Q: The target is PTS lactose transporter subunit IIB from Youngiibacter: MIRIVLLCGGGMSTSILMKRMQAEADKRGLEAEISAFGEGHLPKVIPYADVILLGPQIRFSFRRISEECTKCGIPSAMIPHSDYGLMDGKKVLALAERLMEEGKST

The starting nanobody, numbered sequentially along its chain, is: QVQLQESGGGLVQAGGSLRLSCAASGSISSGSIMGWYRQAPGKQREFVAISSGTVNIYAGSVKGRFTISRDNAKNTVYLQMNSLEPEDTAVYYCNVETDDGQYWGQGTQVTVSA

Predicted starting complex, target first:
């Protein structure tokens, strides 16, 4: 089970992206729990999440959020603008998996 | 514009149960974050439970005793509170977070007597 949290401003684009990520995980037989919350929920989601991805709408908060995640041992990254804009569930899921692998090696 | 109406509060003995309801009117997407917060007299408002629609997250002090659930068709969020303790006494507030802001109900009083 991989718990993936997207931090974003909300809205229909994030819902579509989550559904596409879940569909890709299901297709591969990967157990994933994918959810989205606004950035104000960061303290609540850190104890739950395995990896935190940030949507481009909250890019101004990236440094702060990344520092909080690093303090708690949670890998985090910005979702590339094109992957979010295209709602590319496969690429965003792959980003989360890559962060999990990199986090394990350190 | 979203308006929130809480109900289900009241007086209950320790060990008892209550179910809170919060009905939202107006335009709400299924992706909205809905949740419950509480404020005891003289204390800051604290997080109780939130739901993204797919994942529910709880404060440590209520985990295992409280359950948040949603009925998206009715735009309603519930809080089932079991094994209530006197320290659960507070005004419970419903919150809905949308892409244009946060909305709060007026609150419902929960009082747990020893």
């Amino acid at each position: 089970m991989i718990r993936i949290v997207l931090l974003c401003g909300g809205g229909m684009s994030t819902s579509i992206l989550m559904k596409r990520m879940q569909a890709e995980a299901d297709k591969r037989g990967l157990e994933a729990e994918i959810s989205a919350f606004g950035e104000g929920h960061l303290p609540k989601v850190i104890p739950y999440a395995d990896v935190i991805l940030l949507g481009p709408q909250i890019r101004f908060s990236f440094r702060r959020i990344s520092e909080e995640c690093t303090k708690c041992g949670i890998p985090s990254a910005m979702i590339p603008h094109s992957d979010y804009g295209l709602m590319d569930g496969k690429k965003v899921l792959a980003l989360a998996e890559r962060l999990m692998e990199e986090g394990k090696s350190t | 514009q979203v308006q929130l109406q809480e109900s289900g509060g009241g007086l209950v003995q320790a060990g008892g149960s209550l179910r809170l309801s919060c009905a939202a009117s107006g335009s709400i997407s299924s992706g909205s974050i809905m949740g419950w917060y509480r404020q005891a007299p003289g204390k800051q408002r604290e997080f109780v439970a939130i739901s993204s629609g797919t994942v529910n997250i709880y404060a440590g002090s209520v985990k295992g005793r409280f359950t948040i659930s949603r009925d998206n068709a009715k735009n309603t969020v519930y809080l089932q509170m079991n094994s209530l303790e006197p320290e659960d006494t507070a005004v419970y507030y419903c919150n809905v977070e949308t892409d244009d802001g946060q909305y709060w109900g007026q609150g419902t009083q929960v009082t747990v007597s020893a």

A: All structures and binding effects discussed here are predicted rather than measured.

Q: The first trial gives the binder threonine in place of Ile57 and serine in place of Asp99. What happens?

A: It scores far below the start, with no reliable pose. Ile57, in CDR2, lies against the target's Phe37, Lys44, Val45 and Tyr48, a largely nonpolar patch that may suit polar threonine poorly.

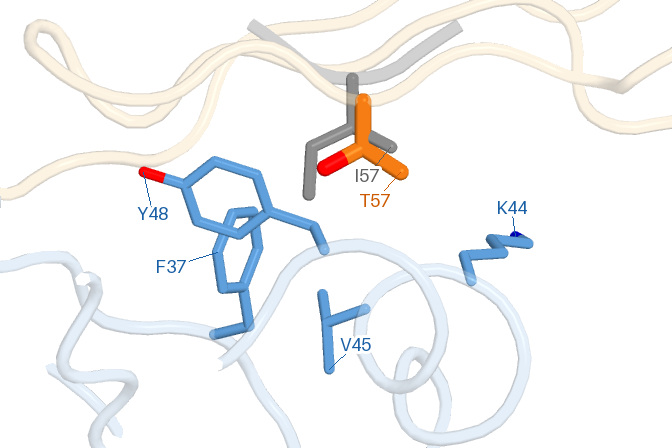
Threonine (orange) in place of Ile57 (gray), with target Phe37, Lys44, Val45 and Tyr48 (blue). Each close-up shows one of several predicted models, with close polar atoms joined by dashes; some don't hold up in repeat predictions, and the text doesn't count them.

Q: What about threonine in place of Ile50, proline in place of Ile57 and glutamine in place of Glu97?

A: Predicted binding is far weaker, and the pose uncertain. Both isoleucines cover target Phe37, and Glu97 in CDR3 hydrogen-bonds to target His41, so any of these changes could be responsible.

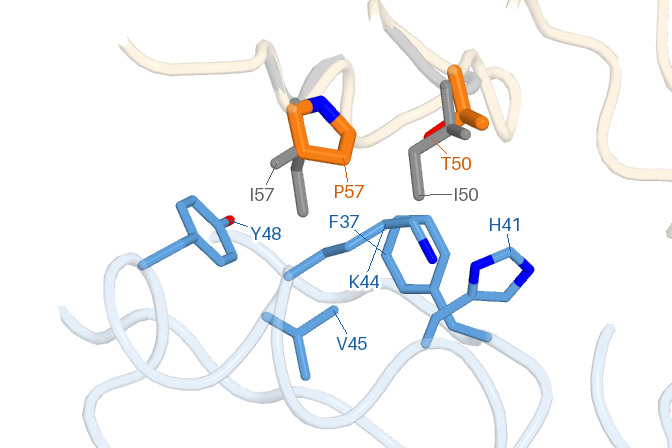
Binder Thr50 and Pro57, overlaid on the earlier pose, with target Phe37, His41 and Tyr48.

Q: And proline in place of Ile50, alanine in place of Ser52 and phenylalanine in place of Ile57?

A: These are expected to hurt badly, leaving no dependable pose. All three original residues touch target Phe37, and proline may also distort the binder's strand.

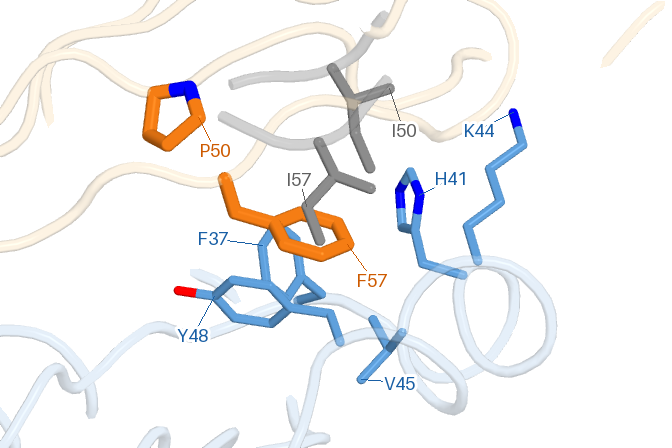
Binder Phe57 and Pro50 with target Phe37, His41 and Tyr48.

Q: Arginine in place of Ile33, with leucine in place of Ile50?

A: This falls far below the start and cannot be placed reliably. Ile33, in CDR1, rests on target Phe37, where a long, charged side chain may fit poorly.

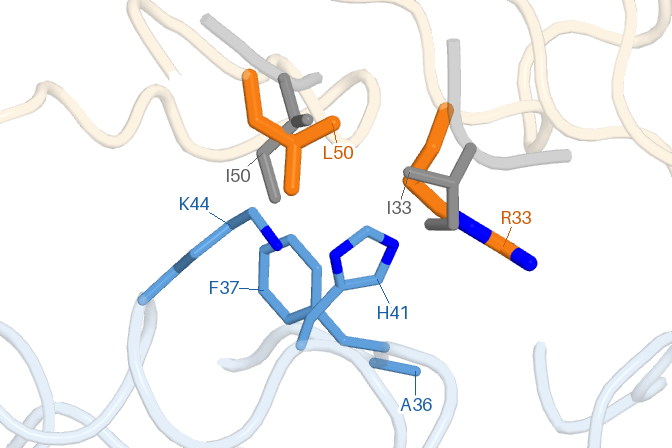
Binder Leu50 and Arg33 with target Phe37, His41 and Lys44.

Q: How about serine in place of Gly31 and glutamine in place of Ser52?

A: The pair is predicted to bind more tightly and becomes the incumbent. Gln52 keeps serine's contact with target Phe37 and reaches target Ala36, hydrogen-bonding to its backbone. Ser31 only grazes target Ser15, so glutamine seems the likelier contributor, though neither is tested alone.

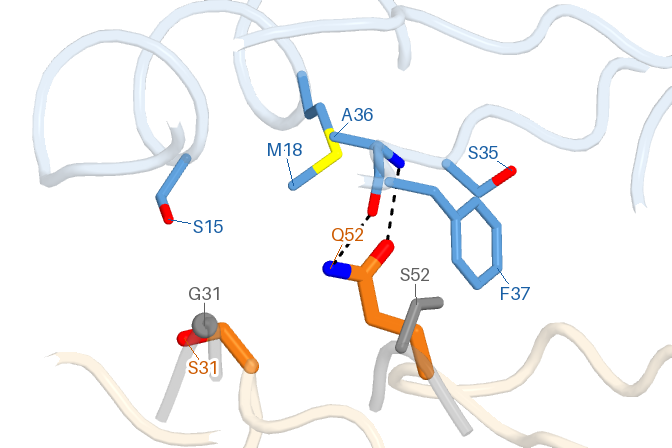
Binder Gln52 and Ser31 with target Ser15, Ala36 and Phe37.

Q: Asparagine in place of Ser31, leucine in place of Gln52 and tyrosine in place of Ile57?

A: The variant scores far below the incumbent, without a trustworthy pose. Leucine's side chain cannot hydrogen-bond to target Ala36, and tyrosine may crowd the patch around target Val45.

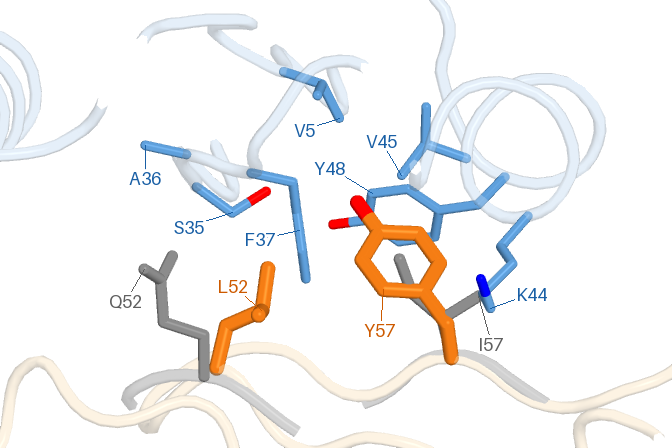
Binder Tyr57 and Leu52, overlaid on the earlier pose, with target Ala36, Phe37 and Val45.

Q: What comes of leucine in place of Ile50 and alanine in place of Val55?

A: Together they are expected to help, and both carry forward. Leu50 keeps target His41 and Lys44 but leaves Phe37, while Ala55 keeps target Tyr48 but leaves Ser35. Binder Thr54 gains a hydrogen bond to target Glu33, perhaps because the smaller alanine lets CDR2 settle closer.

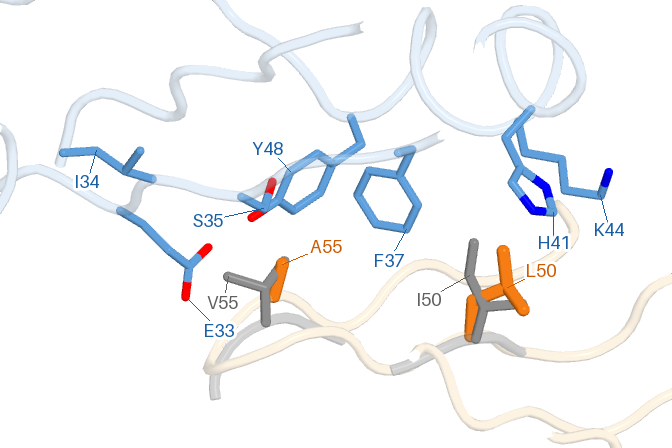
Binder Leu50 and Ala55 with target Glu33, Phe37, His41 and Tyr48.

Q: Lysine in place of Thr54, with valine in place of Ile57?

A: Predicted binding is about the same, so the incumbent stays. Lys54 touches target Glu33 without threonine's hydrogen bond, and the shorter Val57 retains only target Tyr48. Binder Leu50 and Ala55 pick up target Phe37, possibly compensating.

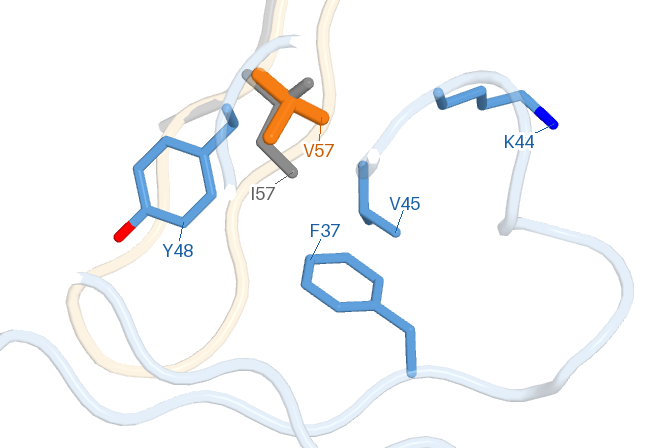
Valine in place of Ile57, with target Phe37, Val45 and Tyr48.

Q: And leucine in place of Ile33, serine in place of Gln52 and valine in place of Ala55?

A: This is predicted to bind more weakly. Leu33 still meets target Phe37, but the hydrogen bonds to target Ala36 and Glu33 disappear, as does binder Ile57's contact with target Val45. Those losses plausibly explain the drop.

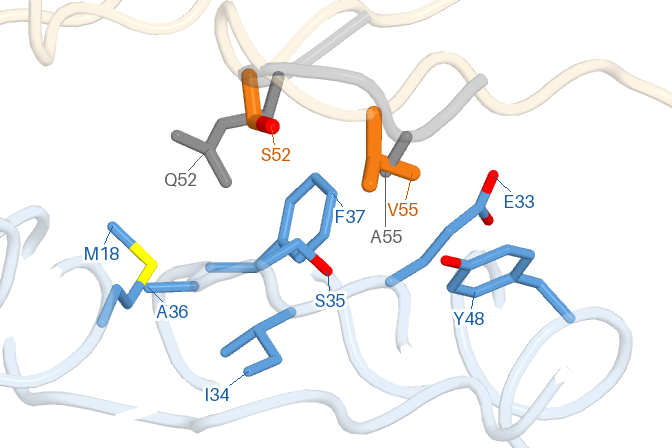
Binder Ser52 and Val55 with target Glu33, Ala36 and Phe37.

Q: Tyrosine in place of Ile33 and glycine in place of Asp99?

A: They are expected to hurt greatly, and no convincing pose emerges. Asp99 only brushes target Gly11, so tyrosine's bulk beside target Phe37 is suspect, although glycine could also loosen CDR3.

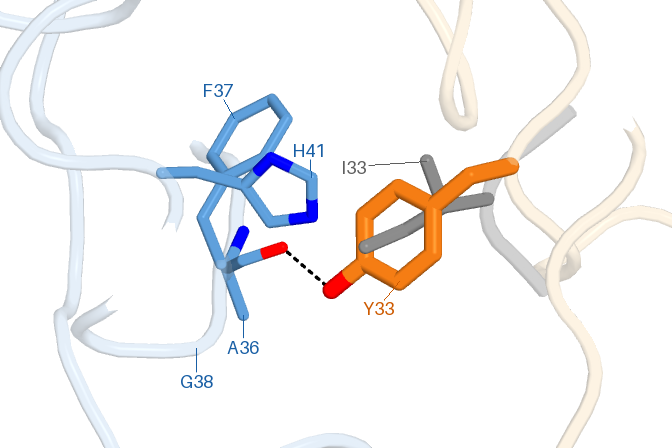
Tyrosine in place of Ile33, with target Phe37 and His41.

Q: What about leucine in place of Ile57 and tyrosine in place of Asp99?

A: That scores about level with the incumbent, which stays. Leu57 preserves isoleucine's nonpolar contacts and adds target Lys44, while Tyr99 finds no steady partner. Losing the hydrogen bond to target Glu33 may offset the extra packing.

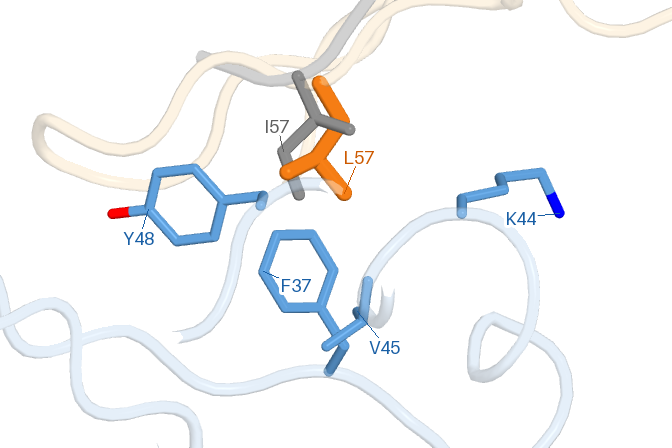
Leucine in place of Ile57, with target Phe37, Lys44, Val45 and Tyr48.

Q: Leucine in place of Ile33, with aspartate in place of Glu97?

A: Modelled binding is far weaker, and the pose is unresolved. Aspartate keeps the charge but may be too short for glutamate's hydrogen bond to target His41. Leucine's share cannot be separated.

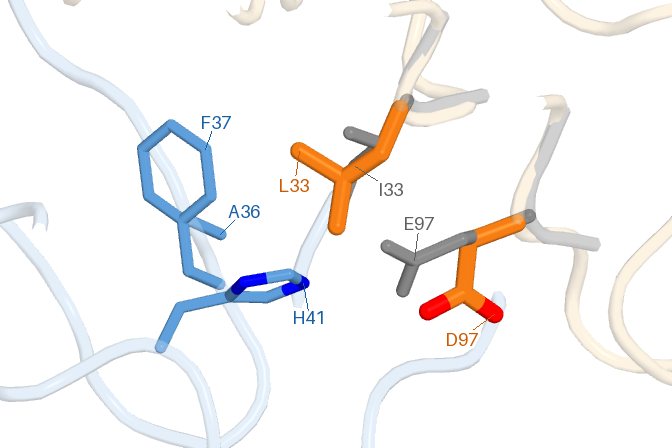
Binder Asp97 and Leu33, overlaid on the earlier pose, with target Phe37 and His41.

Q: Glutamate in place of Ser31 and tyrosine in place of Ile33?

A: This scores far below the incumbent, with no reliable placement. Tyrosine has now fared badly alongside different changes, suggesting crowding at target Phe37, though the added charge may matter too.

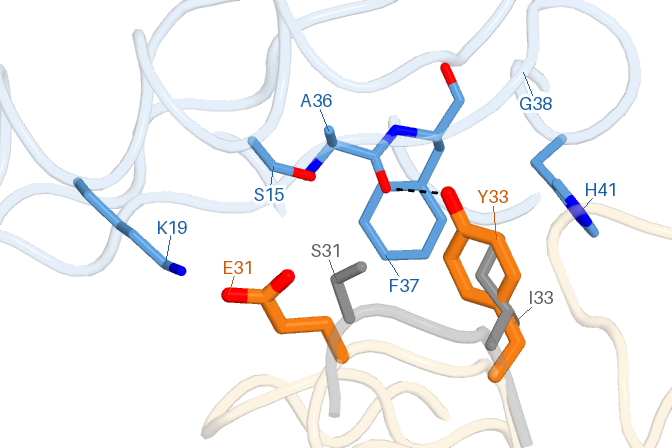
Binder Tyr33 and Glu31 with target Ser15, Lys19 and Phe37.

Q: How do glutamate in place of Ile33, asparagine in place of Gln52 and glutamate in place of Gln102 fare?

A: They are expected to hurt severely, leaving the pose in doubt. A charge replaces a nonpolar partner of target Phe37, and asparagine may fall short of target Ala36. Gln102 has no steady contact to lose.

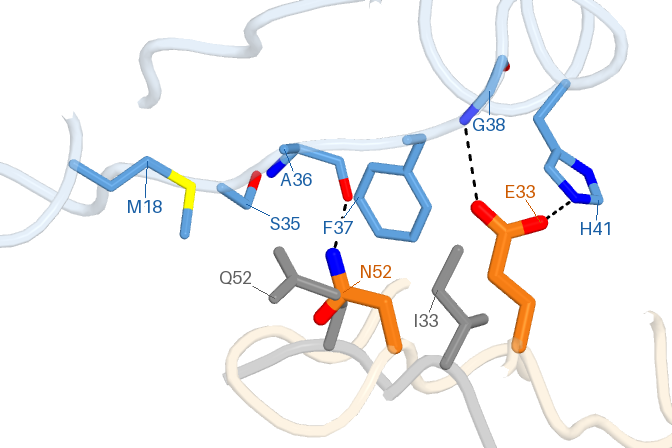
Binder Asn52 and Glu33 with target Ala36, Phe37 and His41.

Q: Proline in place of Ile33, with valine in place of Ala55?

A: Much weaker binding is predicted. Pro33 still touches target Phe37 but may strain CDR1. Val55 regains target Ser35 while the bond to target Glu33 and the contact with target Val45 vanish, as they do with the earlier return to valine.

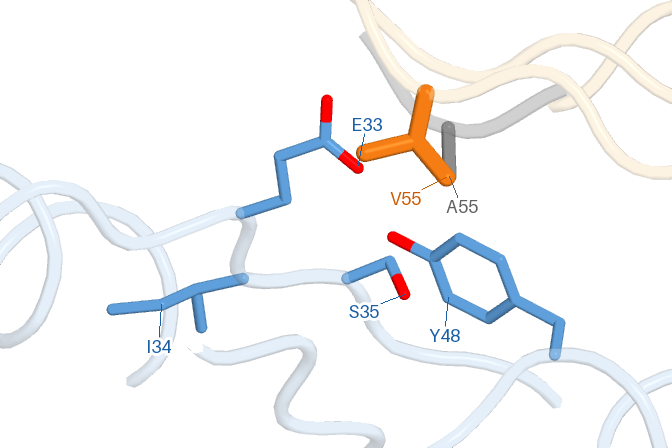
Valine in place of Ala55, with target Glu33, Ser35 and Tyr48.

Q: And alanine in place of Ser31, arginine in place of Thr54 and glutamate in place of Gln102?

A: This scores above the incumbent and replaces it. The long, positive Arg54 trades threonine's hydrogen bond for a salt bridge with target Asp26, and lies against target Gln22 and Glu33. Ala31 only skims target Ser15 and Glu102 has no steady partner, so arginine is the probable, though unisolated, cause. Binder Leu50 and Ala55 also gain target Phe37.

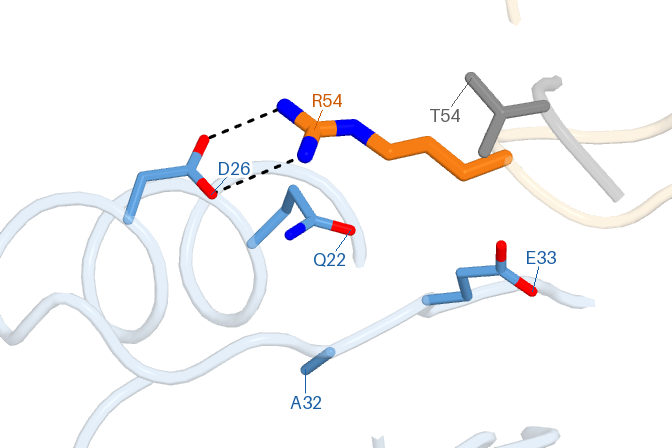
Arginine in place of Thr54, with target Gln22, Asp26 and Glu33.

Q: Glutamate in place of Ile33 and asparagine in place of Asp99?

A: The variant is predicted to bind far more weakly. The glutamate keeps target Phe37 and adds hydrogen bonds to target His41 and the Gly38 backbone, while Asn99 eases off target Gly11. These contacts do not explain so large a drop, but burying a charge might.

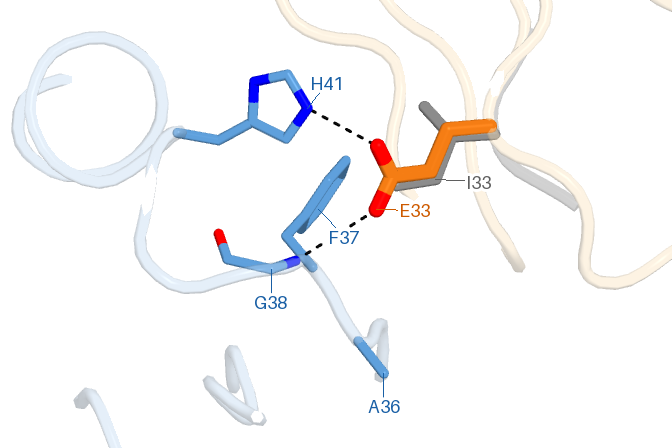
Glutamate in place of Ile33, with target Phe37, Gly38 and His41.

Q: Valine in place of Leu50, with glutamine in place of Arg54?

A: These are expected to hurt. The shorter Val50 loses target His41, and neutral Gln54 loses the salt bridge to target Asp26. A new backbone hydrogen bond to target Ile34 apparently cannot compensate.

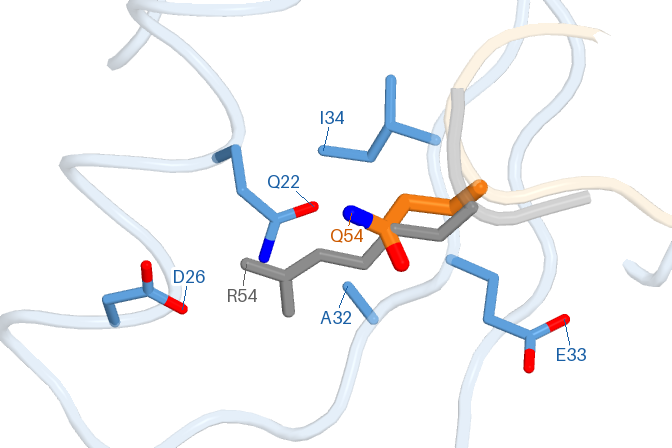
Glutamine in place of Arg54, with target Asp26, Glu33 and Ile34.

Q: What about glutamate in place of Ser30, leucine in place of Arg54 and aspartate in place of Asn56?

A: It scores below the incumbent. Leu54 keeps target Glu33 but loses Gln22 and Asp26, again suggesting that the salt bridge matters. Glu30 loses a faint contact with target Lys19, and Asp56 still just grazes target Tyr48.

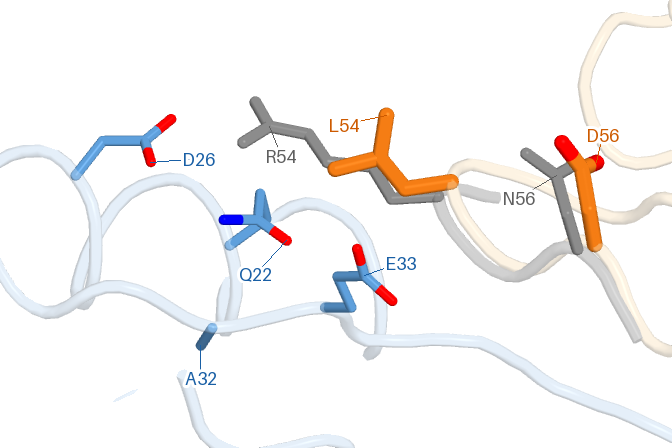
Binder Leu54 and Asp56 with target Gln22, Asp26 and Glu33.

Q: Which design is best overall?

A: The incumbent carrying Ala31, Leu50, Gln52, Arg54, Ala55 and Glu102 scores far above the start, with a confidently modelled interface: QVQLQESGGGLVQAGGSLRLSCAASGSISSASIMGWYRQAPGKQREFVALSQGRANIYAGSVKGRFTISRDNAKNTVYLQMNSLEPEDTAVYYCNVETDDGEYWGQGTQVTVSA

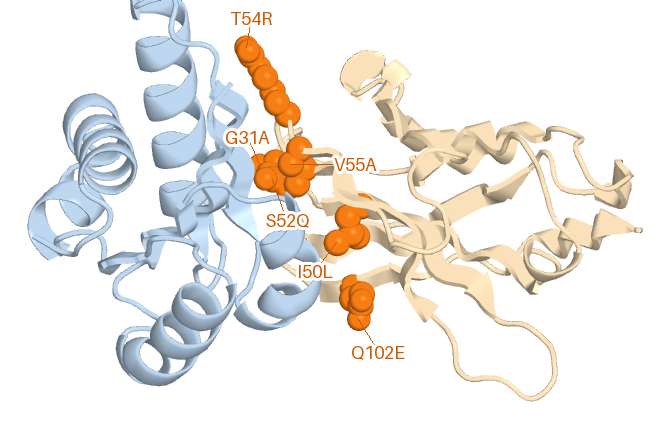
The final complex, with the target pale blue, the binder pale orange and side chains that differ from the start as orange spheres.

Q: So what does this target want from a binder?

A: The predictions favor aliphatic side chains around target Phe37 and Tyr48: isoleucine at binder position 33, leucine at 50, a small alanine at 55 and isoleucine at 57, where leucine and valine also seem tolerated. Around that core they favor polar side chains with reach: Gln52 to the backbone of target Ala36, Arg54 to target Asp26 and Glu97 to target His41.

They disfavor shortening those polar residues, removing arginine's charge, putting proline in the core or placing aromatic rings at 33 or 57. Every variant that replaces binder Ile33 scores lower. Because the changes always come in groups, each single-position preference remains an inference.